Target, ADP-ribosyl-(dinitrogen reductase) hydrolase from Pseudomonadota: MAIIISPGIAKKLAEKHGVRPEEVGQCFANRTGKYLLDTRAKHLTNPITRWFISETDQGRKLKVAFIPEGGDTFIRSAFEPDTNEISIYSKYGT

Starting nanobody, numbered sequentially rather than by an antibody scheme: QVQLVESGGGLVQPGGSLRLSCAASGIGIRNQIVGWYRQAPGKQRELVARSITETDLIYADSVKGRFTISRDNDKSTVYLQMNSLKPEDTAVYYCNIVIRIPGSGFGYESWGQGTQVTVSS

Modelled complex:
């Protein structure tokens, strides 16, 4: 299983969210909760975009969104979650 | 809480037909995303068909024109009509529901135990 961050996504993570690729990898390694699904998009893909909340090694809390395809993990977004997203994940993802 | 129970699998000759049913309990399916997946030995589970709404349907290319997903919201039941079956359709078929979390745009999923479909060559 490989974590894949395209150049465009990596640029967005760095510039918009201050998130490094290493932090994304740490969040997968440190995950203790389940994946939830993103149902907002009208063209749901196969597989549906999944997300979780985890922490970096330094304790930074991040929401990571991805699509699993072909045994690989394609990152769509990663940023610090708001309180609503933390509450949803606490109730449904843990 | 939510339970999905598949039925209708079995042994069928190539060119034959089967209809799978998936009864959902603990939740109504009207506002939920429902689907069918399958897993053949040694392969990853793959989407066969998805019903986002009663009319917004998605099919895998390999089954398009042969399989039809449908639902009965009042009976909380999802169906997969499988026609013109081929040996490569042999798999365990799983019912899936993606339950929408109200007001959030997010969801979580639940799976049935699966029903075996075997198409003899």
């Amino acid at each position: 299983m490989a974590i894949i961050i395209s150049p465009g996504i990596a640029k967005k993570l760095a510039e918009k969210h201050g998130v490094r690729p290493e932090e994304v990898g740490q969040c997968f390694a440190n995950r203790t909760g389940k994946y939830l699904l993103d149902t907002r998009a009208k063209h749901l893909t196969n597989p549906i975009t999944r997300w979780f909340i985890s922490e970096t090694d330094q304790g930074r809390k991040l929401k990571v969104a991805f699509i699993p395809e072909g045994g690989d993990t394609f990152i769509r977004s990663a940023f610090e979650p708001d309180t609503n997203e933390i509450s949803i994940y606490s109730k449904y993802g843990t | 809480q939510v339970q999905l129970v598949e039925s209708g699998g079995g042994l069928v000759q190539p060119g034959g037909s089967l209809r799978l049913s998936c009864a959902a309990s603990g939740i109504g399916i009207r506002n939920q995303i429902v689907g069918w997946y399958r897993q053949a030995p040694g392969k990853q589970r793959e989407l066969v068909a998805r019903s986002i709404t009663e009319t917004d349907l998605i099919y895998a290319d390999s089954v398009k024109g042969r399989f039809t997903i449908s639902r009965d919201n009042d009976k909380s039941t999802v169906y997969l009509q499988m026609n013109s079956l081929k040996p490569e359709d042999t798999a365990v078929y799983y019912c899936n529901i993606v339950i929408r979390i109200p007001g959030s745009g997010f969801g979580y999923e639940s799976w049935g135990q699966g029903t075996q479909v075997t198409v003899s060559s």

All structures and effects here came from a structure prediction model, not from measurement, and real binding may differ.

## Isoleucine 101 to arginine

The first variant changed isoleucine 101 to arginine in the binder's CDR3, where the isoleucine rested against Tyr92 on a target helix. With this mutation applied, contact with the target was predicted to weaken sharply. No reliable binding arrangement emerged, so the starting design remained the reference. A long, charged side chain was probably a poor partner for that aromatic ring.

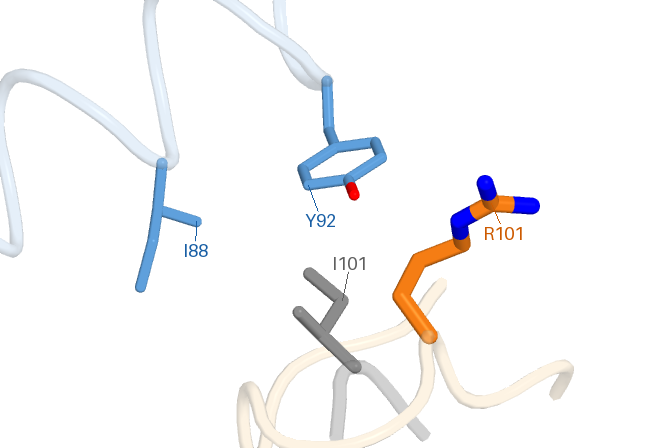
Isoleucine 101 to arginine near target Ile88 and Tyr92, with the old side chain in gray, the new one in orange and target residues in blue. Each close-up shows one of several predicted models, with close polar atoms joined by dashes; a bond that most other predictions lack is treated as absent in the text.

## Tyrosine 108 to phenylalanine

CDR3's Tyr108 also leaned on target Tyr92. Following the mutation of tyrosine 108 to phenylalanine, the binder was expected to bind less tightly. The new ring only grazed target Leu36, Leu37 and Tyr92. The hydroxyl may have helped seat the ring, although it had shown no hydrogen bond to the target.

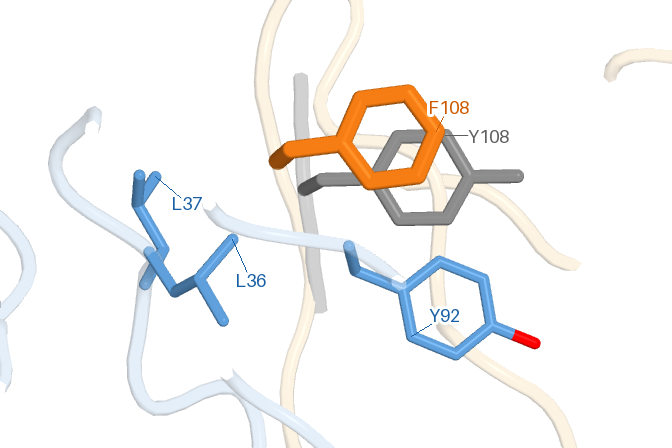
Tyrosine 108 to phenylalanine, with target Leu36, Leu37 and Tyr92.

## Arginine 100 to glutamate

Arg100 in CDR3 just brushed target Thr39. In this binder, changing arginine 100 to glutamate greatly reduced predicted binding. The complex could not be modelled with confidence. Losing so faint a contact hardly explained that, but the charge reversal may have disturbed the loop or its electrostatic fit with the target.

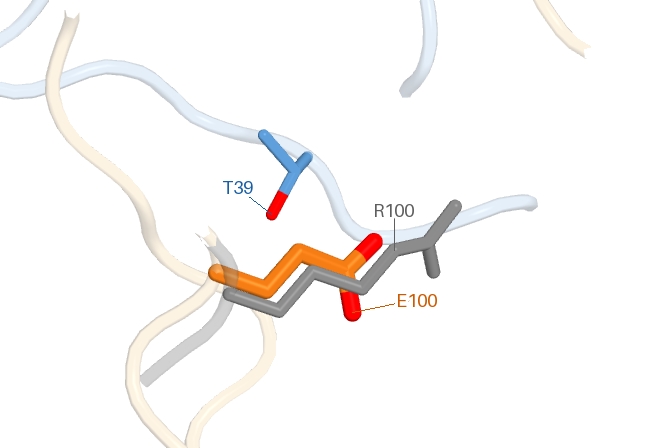
Arginine 100 to glutamate beside target Thr39.

## Glutamate 109 to arginine

The binder's Glu109, in CDR3, lay against target Leu37 and formed a salt bridge with target Arg50. Mutating glutamate 109 to arginine weakened modelled binding severely. The arginine still reached Leu37 but put a positive charge close to the target's Arg50, so an attraction had probably become a repulsion.

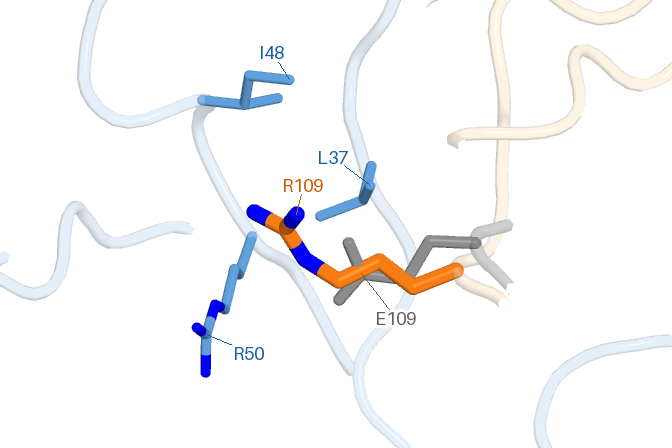
Glutamate 109 to arginine, with target Leu37, Ile48 and Arg50.

## Phenylalanine 106 to tyrosine

CDR3's Phe106 nestled against target Asp38, Trp51 and Ile88, and its backbone hydrogen-bonded to Thr39. When phenylalanine 106 was changed to tyrosine, contact with the target was predicted to strengthen, and this variant became the reference.

The ring kept its packing partners and added target Arg40. The backbone bond to Thr39 dropped out, but the tyrosine hydrogen-bonded to target Lys63 and Glu85. A hydroxyl can both donate and accept hydrogen bonds, which likely suited a site with a hydrophobic wall and charged groups nearby.

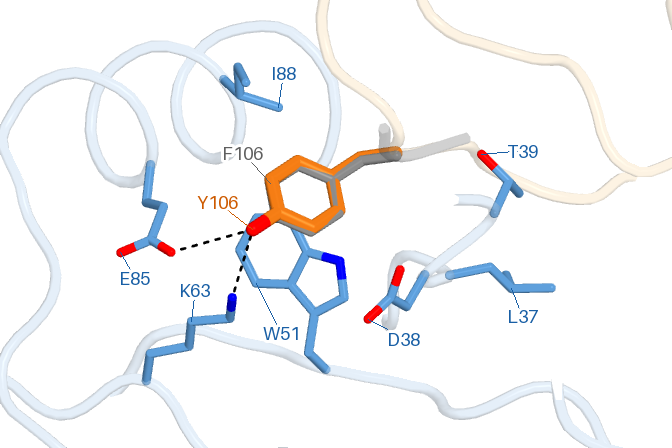
Phenylalanine 106 to tyrosine among target Asp38, Trp51, Lys63, Glu85 and Ile88.

## Arginine 100 to lysine

On the new reference, the next mutation was arginine 100 to lysine, at the CDR3 position that skimmed target Thr39. Afterwards the binder was expected to bind about as tightly as the reference, which kept its arginine. Lysine made the same faint contact. Set beside the glutamate result, this suggested that positive charge mattered more than the exact side chain.

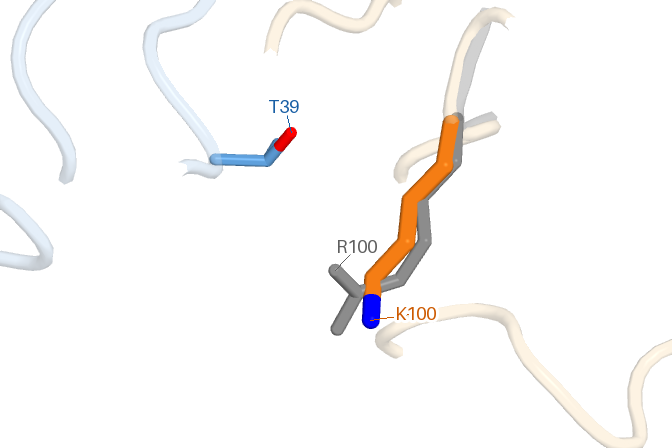
Arginine 100 to lysine beside target Thr39.

## Isoleucine 101 to threonine

This variant changed isoleucine 101 to threonine, replacing a CDR3 contact with target Tyr92. In this binder, the mutation cut predicted binding heavily. Threonine held no consistent contact with the target. In addition, binder Tyr108 came away from Tyr92, and binder Tyr106 lost its hydrogen bond to Glu85. The smaller, polar side chain apparently could not hold this part of the loop against the helix.

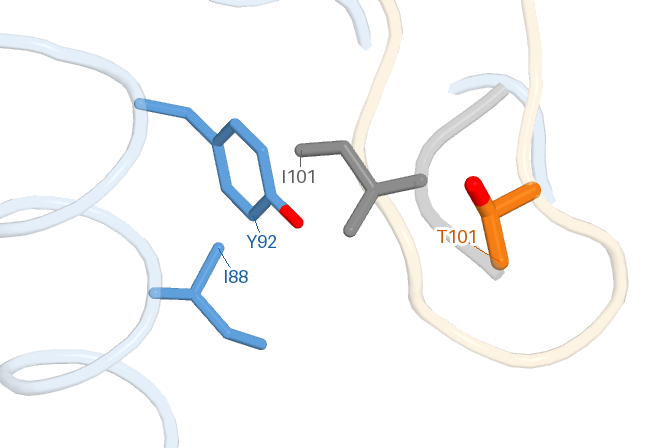
Threonine replacing isoleucine 101 near target Ile88 and Tyr92.

## Glycine 107 to valine

Gly107 in CDR3 hydrogen-bonded backbone to backbone with Leu37 on a target strand. Changing glycine 107 to valine weakened computed binding drastically. The model found no dependable placement for the binder. Valine branches right next to the main chain, and that bulk may have kept the backbones from pairing.

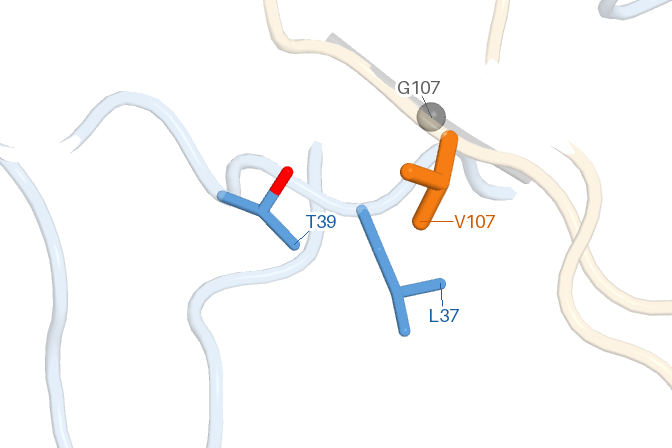
Glycine 107 to valine, with target Leu37 and Thr39.

## Glycine 107 to isoleucine

The same CDR3 residue, paired with the backbone of target Leu37, was mutated from glycine 107 to isoleucine. With that applied, contact with the target was predicted to weaken greatly. Again no trustworthy complex formed. Isoleucine has valine's branch plus another carbon, so the same crowding was a plausible cause.

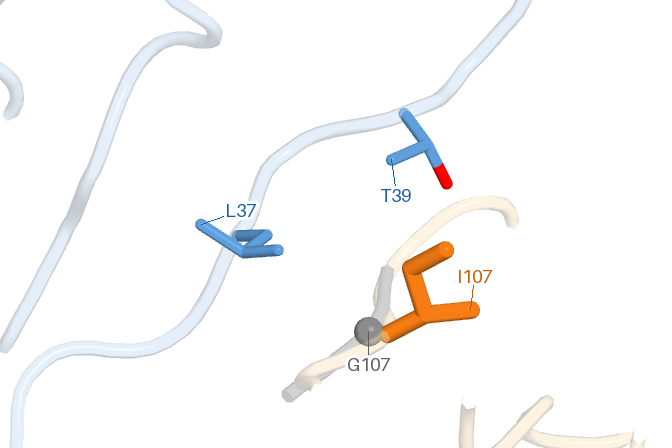
Glycine 107 to isoleucine, with target Leu37 and Thr39.

## Isoleucine 101 to phenylalanine

Next came isoleucine 101 to phenylalanine, at the CDR3 position facing target Tyr92. Following this mutation, the binder was expected to bind far less tightly.

The ring touched target Leu36 and Tyr92, binder Ser104 settled against Ile88, and binder Tyr106 gained a hydrogen bond to Arg40. However, binder Tyr108 lost its hold on Tyr92. The larger ring may have displaced this neighbor, at a cost the new contacts did not repay.

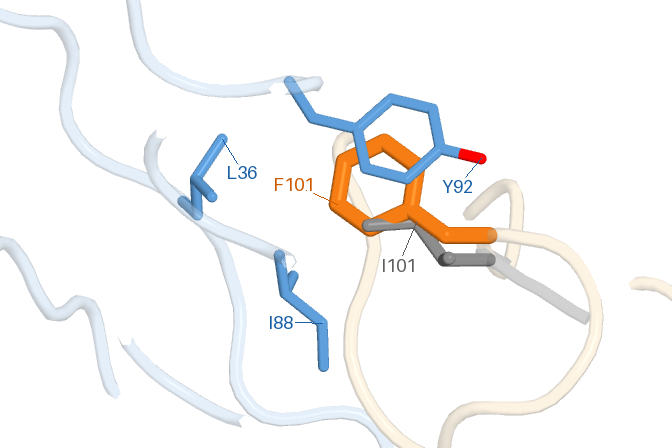
Isoleucine 101 to phenylalanine, with target Leu36, Ile88 and Tyr92.

## Isoleucine 101 to valine

Changing isoleucine 101 to valine trimmed one carbon from the CDR3 side chain resting on target Tyr92. In this binder, that reduced predicted binding by a wide margin. Valine touched both Ile88 and Tyr92 on the target, and binder Tyr106 gained packing against Glu85. These contacts did not explain the drop, though the series as a whole suggested a need for isoleucine's particular shape.

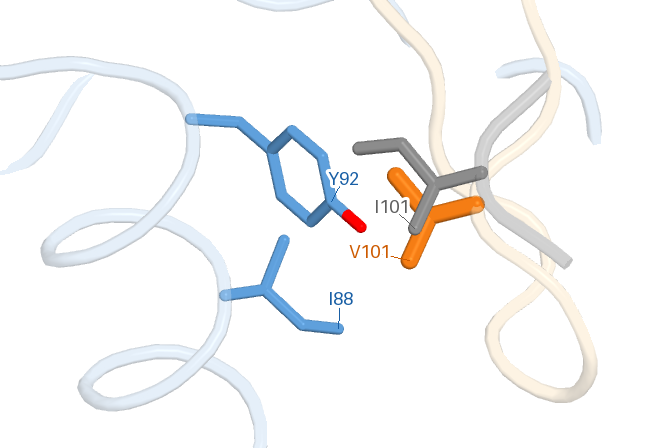
Isoleucine 101 to valine near target Ile88 and Tyr92.

## Glycine 105 to leucine

Gly105 in CDR3 made main-chain hydrogen bonds with Thr39 and Arg40 in a target loop. Mutating glycine 105 to leucine weakened modelled binding.

Leucine kept the Thr39 bonds and lay against Arg40, but the backbone bond to Arg40 disappeared. Binder Tyr106 gained packing against Glu85, and framework Leu47 met target Asn46. The binder's own Arg50, in CDR2, switched its hydrogen bond from Asn46 to the backbone of target Thr45. Glycine probably allowed a close backbone fit that a side chain disturbed.

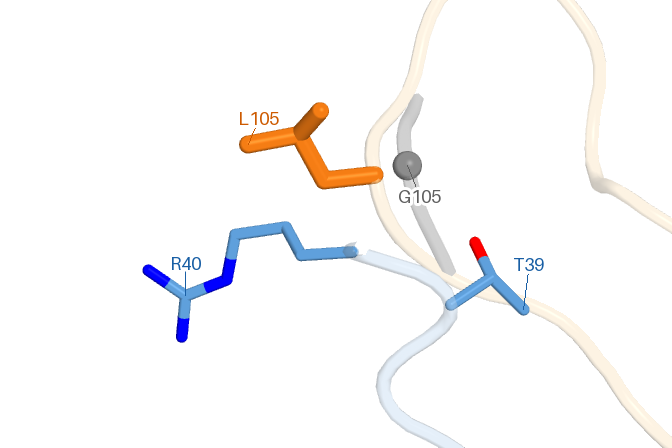
Glycine 105 to leucine beside target Thr39 and Arg40.

## Glycine 107 to alanine

Changing glycine 107 to alanine added a methyl group where CDR3 paired with the backbone of target Leu37. When this mutation was applied, contact with the target was predicted to strengthen. The variant, carrying Tyr106 and Ala107, became the reference.

The Leu37 bond persisted and no new contact appeared, so the contacts alone did not account for the gain. Alanine restricts the backbone more than glycine does, and it may have steadied the bound shape while being small enough to fit where valine and isoleucine apparently could not.

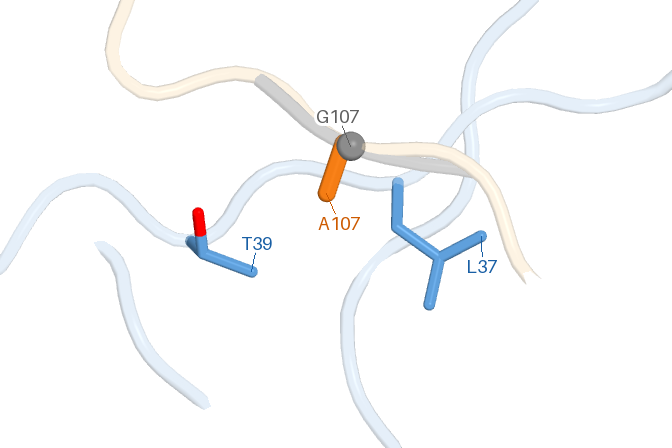
Glycine 107 to alanine, with target Leu37 and Thr39.

## Tyrosine 106 to arginine

CDR3's Tyr106 sat among target Asp38, Arg40, Trp51 and Ile88 and hydrogen-bonded to Lys63 and Glu85. Following the mutation of tyrosine 106 to arginine, the binder was expected to bind less tightly.

Arginine stayed against Asp38 and Trp51 and formed salt bridges with Asp38 and Glu85. It also lost the Ile88 contact and came close to the positive Arg40 and Lys63. A site holding both charges seemed to prefer a neutral, polar aromatic residue.

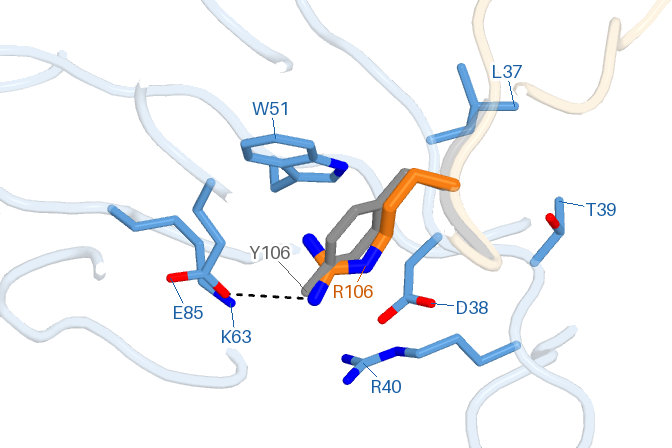
Tyrosine 106 to arginine among target Asp38, Arg40, Trp51, Lys63 and Glu85.

## Glutamate 109 to tyrosine

The mutation glutamate 109 to tyrosine replaced the CDR3 residue that touched target Leu37 and salt-bridged target Arg50. In this binder, it reduced predicted binding steeply. Tyrosine kept the Leu37 contact but had no salt bridge, and CDR2's Ile52 parted from target Leu44. Since a neutral replacement also fared badly, the negative charge itself was likely important.

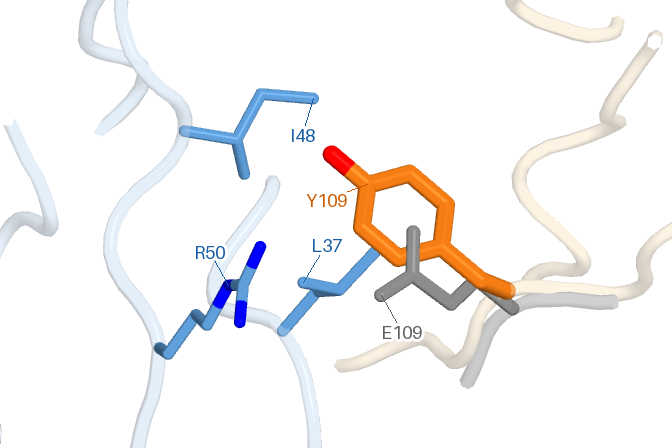
Glutamate 109 to tyrosine, with target Leu37, Ile48 and Arg50.

## Serine 104 to leucine

Ser104 in CDR3 had only glancing contact with target Arg40 and Ile88. Changing serine 104 to leucine substantially weakened computed binding. Leucine lodged against target Ile88 and Tyr92, but binder Tyr106 lost its hydrogen bonds to Lys63 and Glu85, and binder Tyr108 left Tyr92. The added bulk probably pushed more valuable residues out of position.

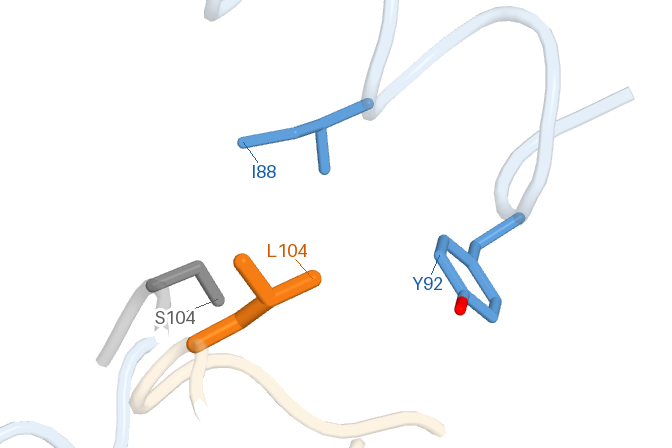
Serine 104 to leucine near target Ile88 and Tyr92.

## Isoleucine 33 to valine

In the reference, Ile33 of CDR1 rested on target Thr39. When isoleucine 33 was changed to valine, contact with the target was predicted to weaken dramatically. Valine made no lasting target contact. In CDR2, binder Arg50 also let go of target Asn46 and Ile48, and binder Ile52 lost Leu44. The longer side chain may have helped position CDR2 against that target loop.

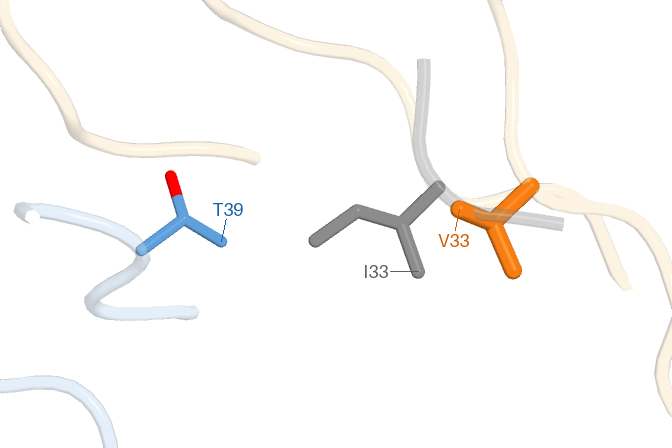
Isoleucine 33 to valine beside target Thr39.

## Glycine 105 to lysine

This variant changed glycine 105 to lysine, where the CDR3 backbone bonded to target Thr39 and Arg40. Following the mutation, the binder was expected to bind less tightly.

Lysine kept the Thr39 bonds and lay along Arg40, bringing like charges together. The backbone bond to Arg40 was lost, as was binder Tyr106's packing against it, while binder Leu47 and Arg50 shifted as they had with leucine. Repulsion may have contributed, but the lost backbone bond was common to both variants.

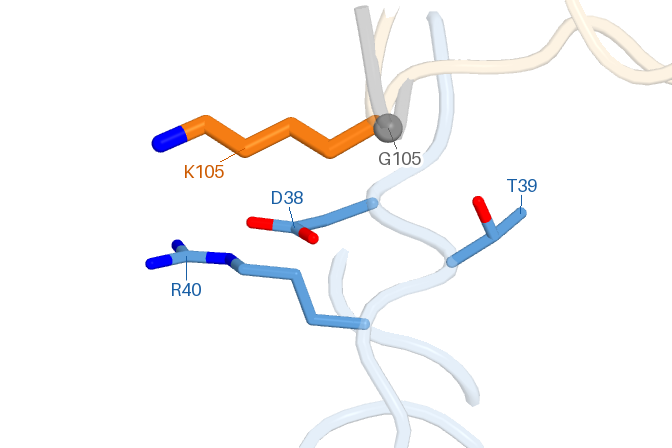
Glycine 105 to lysine, with target Asp38, Thr39 and Arg40.

## Glycine 105 to aspartate

Changing glycine 105 to aspartate put a negative charge at the same CDR3 link to target Thr39 and Arg40. In this binder, the mutation reduced predicted binding. Aspartate touched Arg40 without forming a salt bridge, and the other contacts changed as they had with lysine. Hydrophobic, positive and negative side chains had all cost the Arg40 backbone bond, which pointed to a need for glycine itself.

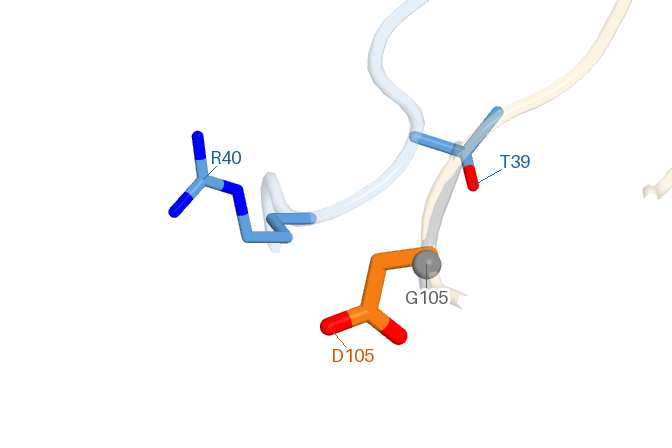
Glycine 105 to aspartate beside target Thr39 and Arg40.

## The final design and what the predictions favored

The best design carried two mutations, phenylalanine 106 to tyrosine and glycine 107 to alanine. Its interface was modelled with confidence, and it was predicted to bind far better than the start.

Final sequence: QVQLVESGGGLVQPGGSLRLSCAASGIGIRNQIVGWYRQAPGKQRELVARSITETDLIYADSVKGRFTISRDNDKSTVYLQMNSLKPEDTAVYYCNIVIRIPGSGYAYESWGQGTQVTVSS

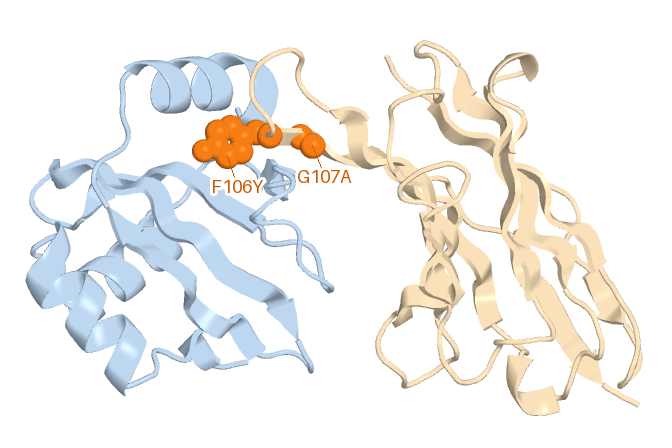
The whole final complex, with the target in pale blue, the binder in pale orange and the side chains that differ from the start as orange spheres.

The predictions favored a CDR3 whose backbone ran closely along target residues 37 to 40, with glycine at binder position 105 and alanine at 107. Between them, tyrosine at 106 suited the mixed surface, lying against target Trp51 and Ile88 while hydrogen-bonding to Lys63 and Glu85. Target Tyr92 was best served by isoleucine at 101 and tyrosine at 108, and target Arg50 by glutamate at 109.

In supporting roles, the models preferred a positive residue at binder position 100, a small serine at 104 and isoleucine at 33. Binder Arg50, Ile52 and Val98 also made contacts but were never varied.

The predictions disfavored side chains at 105, branched residues at 107, arginine at 106, extra bulk at 104, a negative charge at 100, and loss of the charge at 109 or the hydroxyl at 108. Even shortening isoleucine to valine at 33 or 101 was costly. Added hydrophobic contacts did not pay when they came at the expense of the existing hydrogen bonds or the packing around target Tyr92.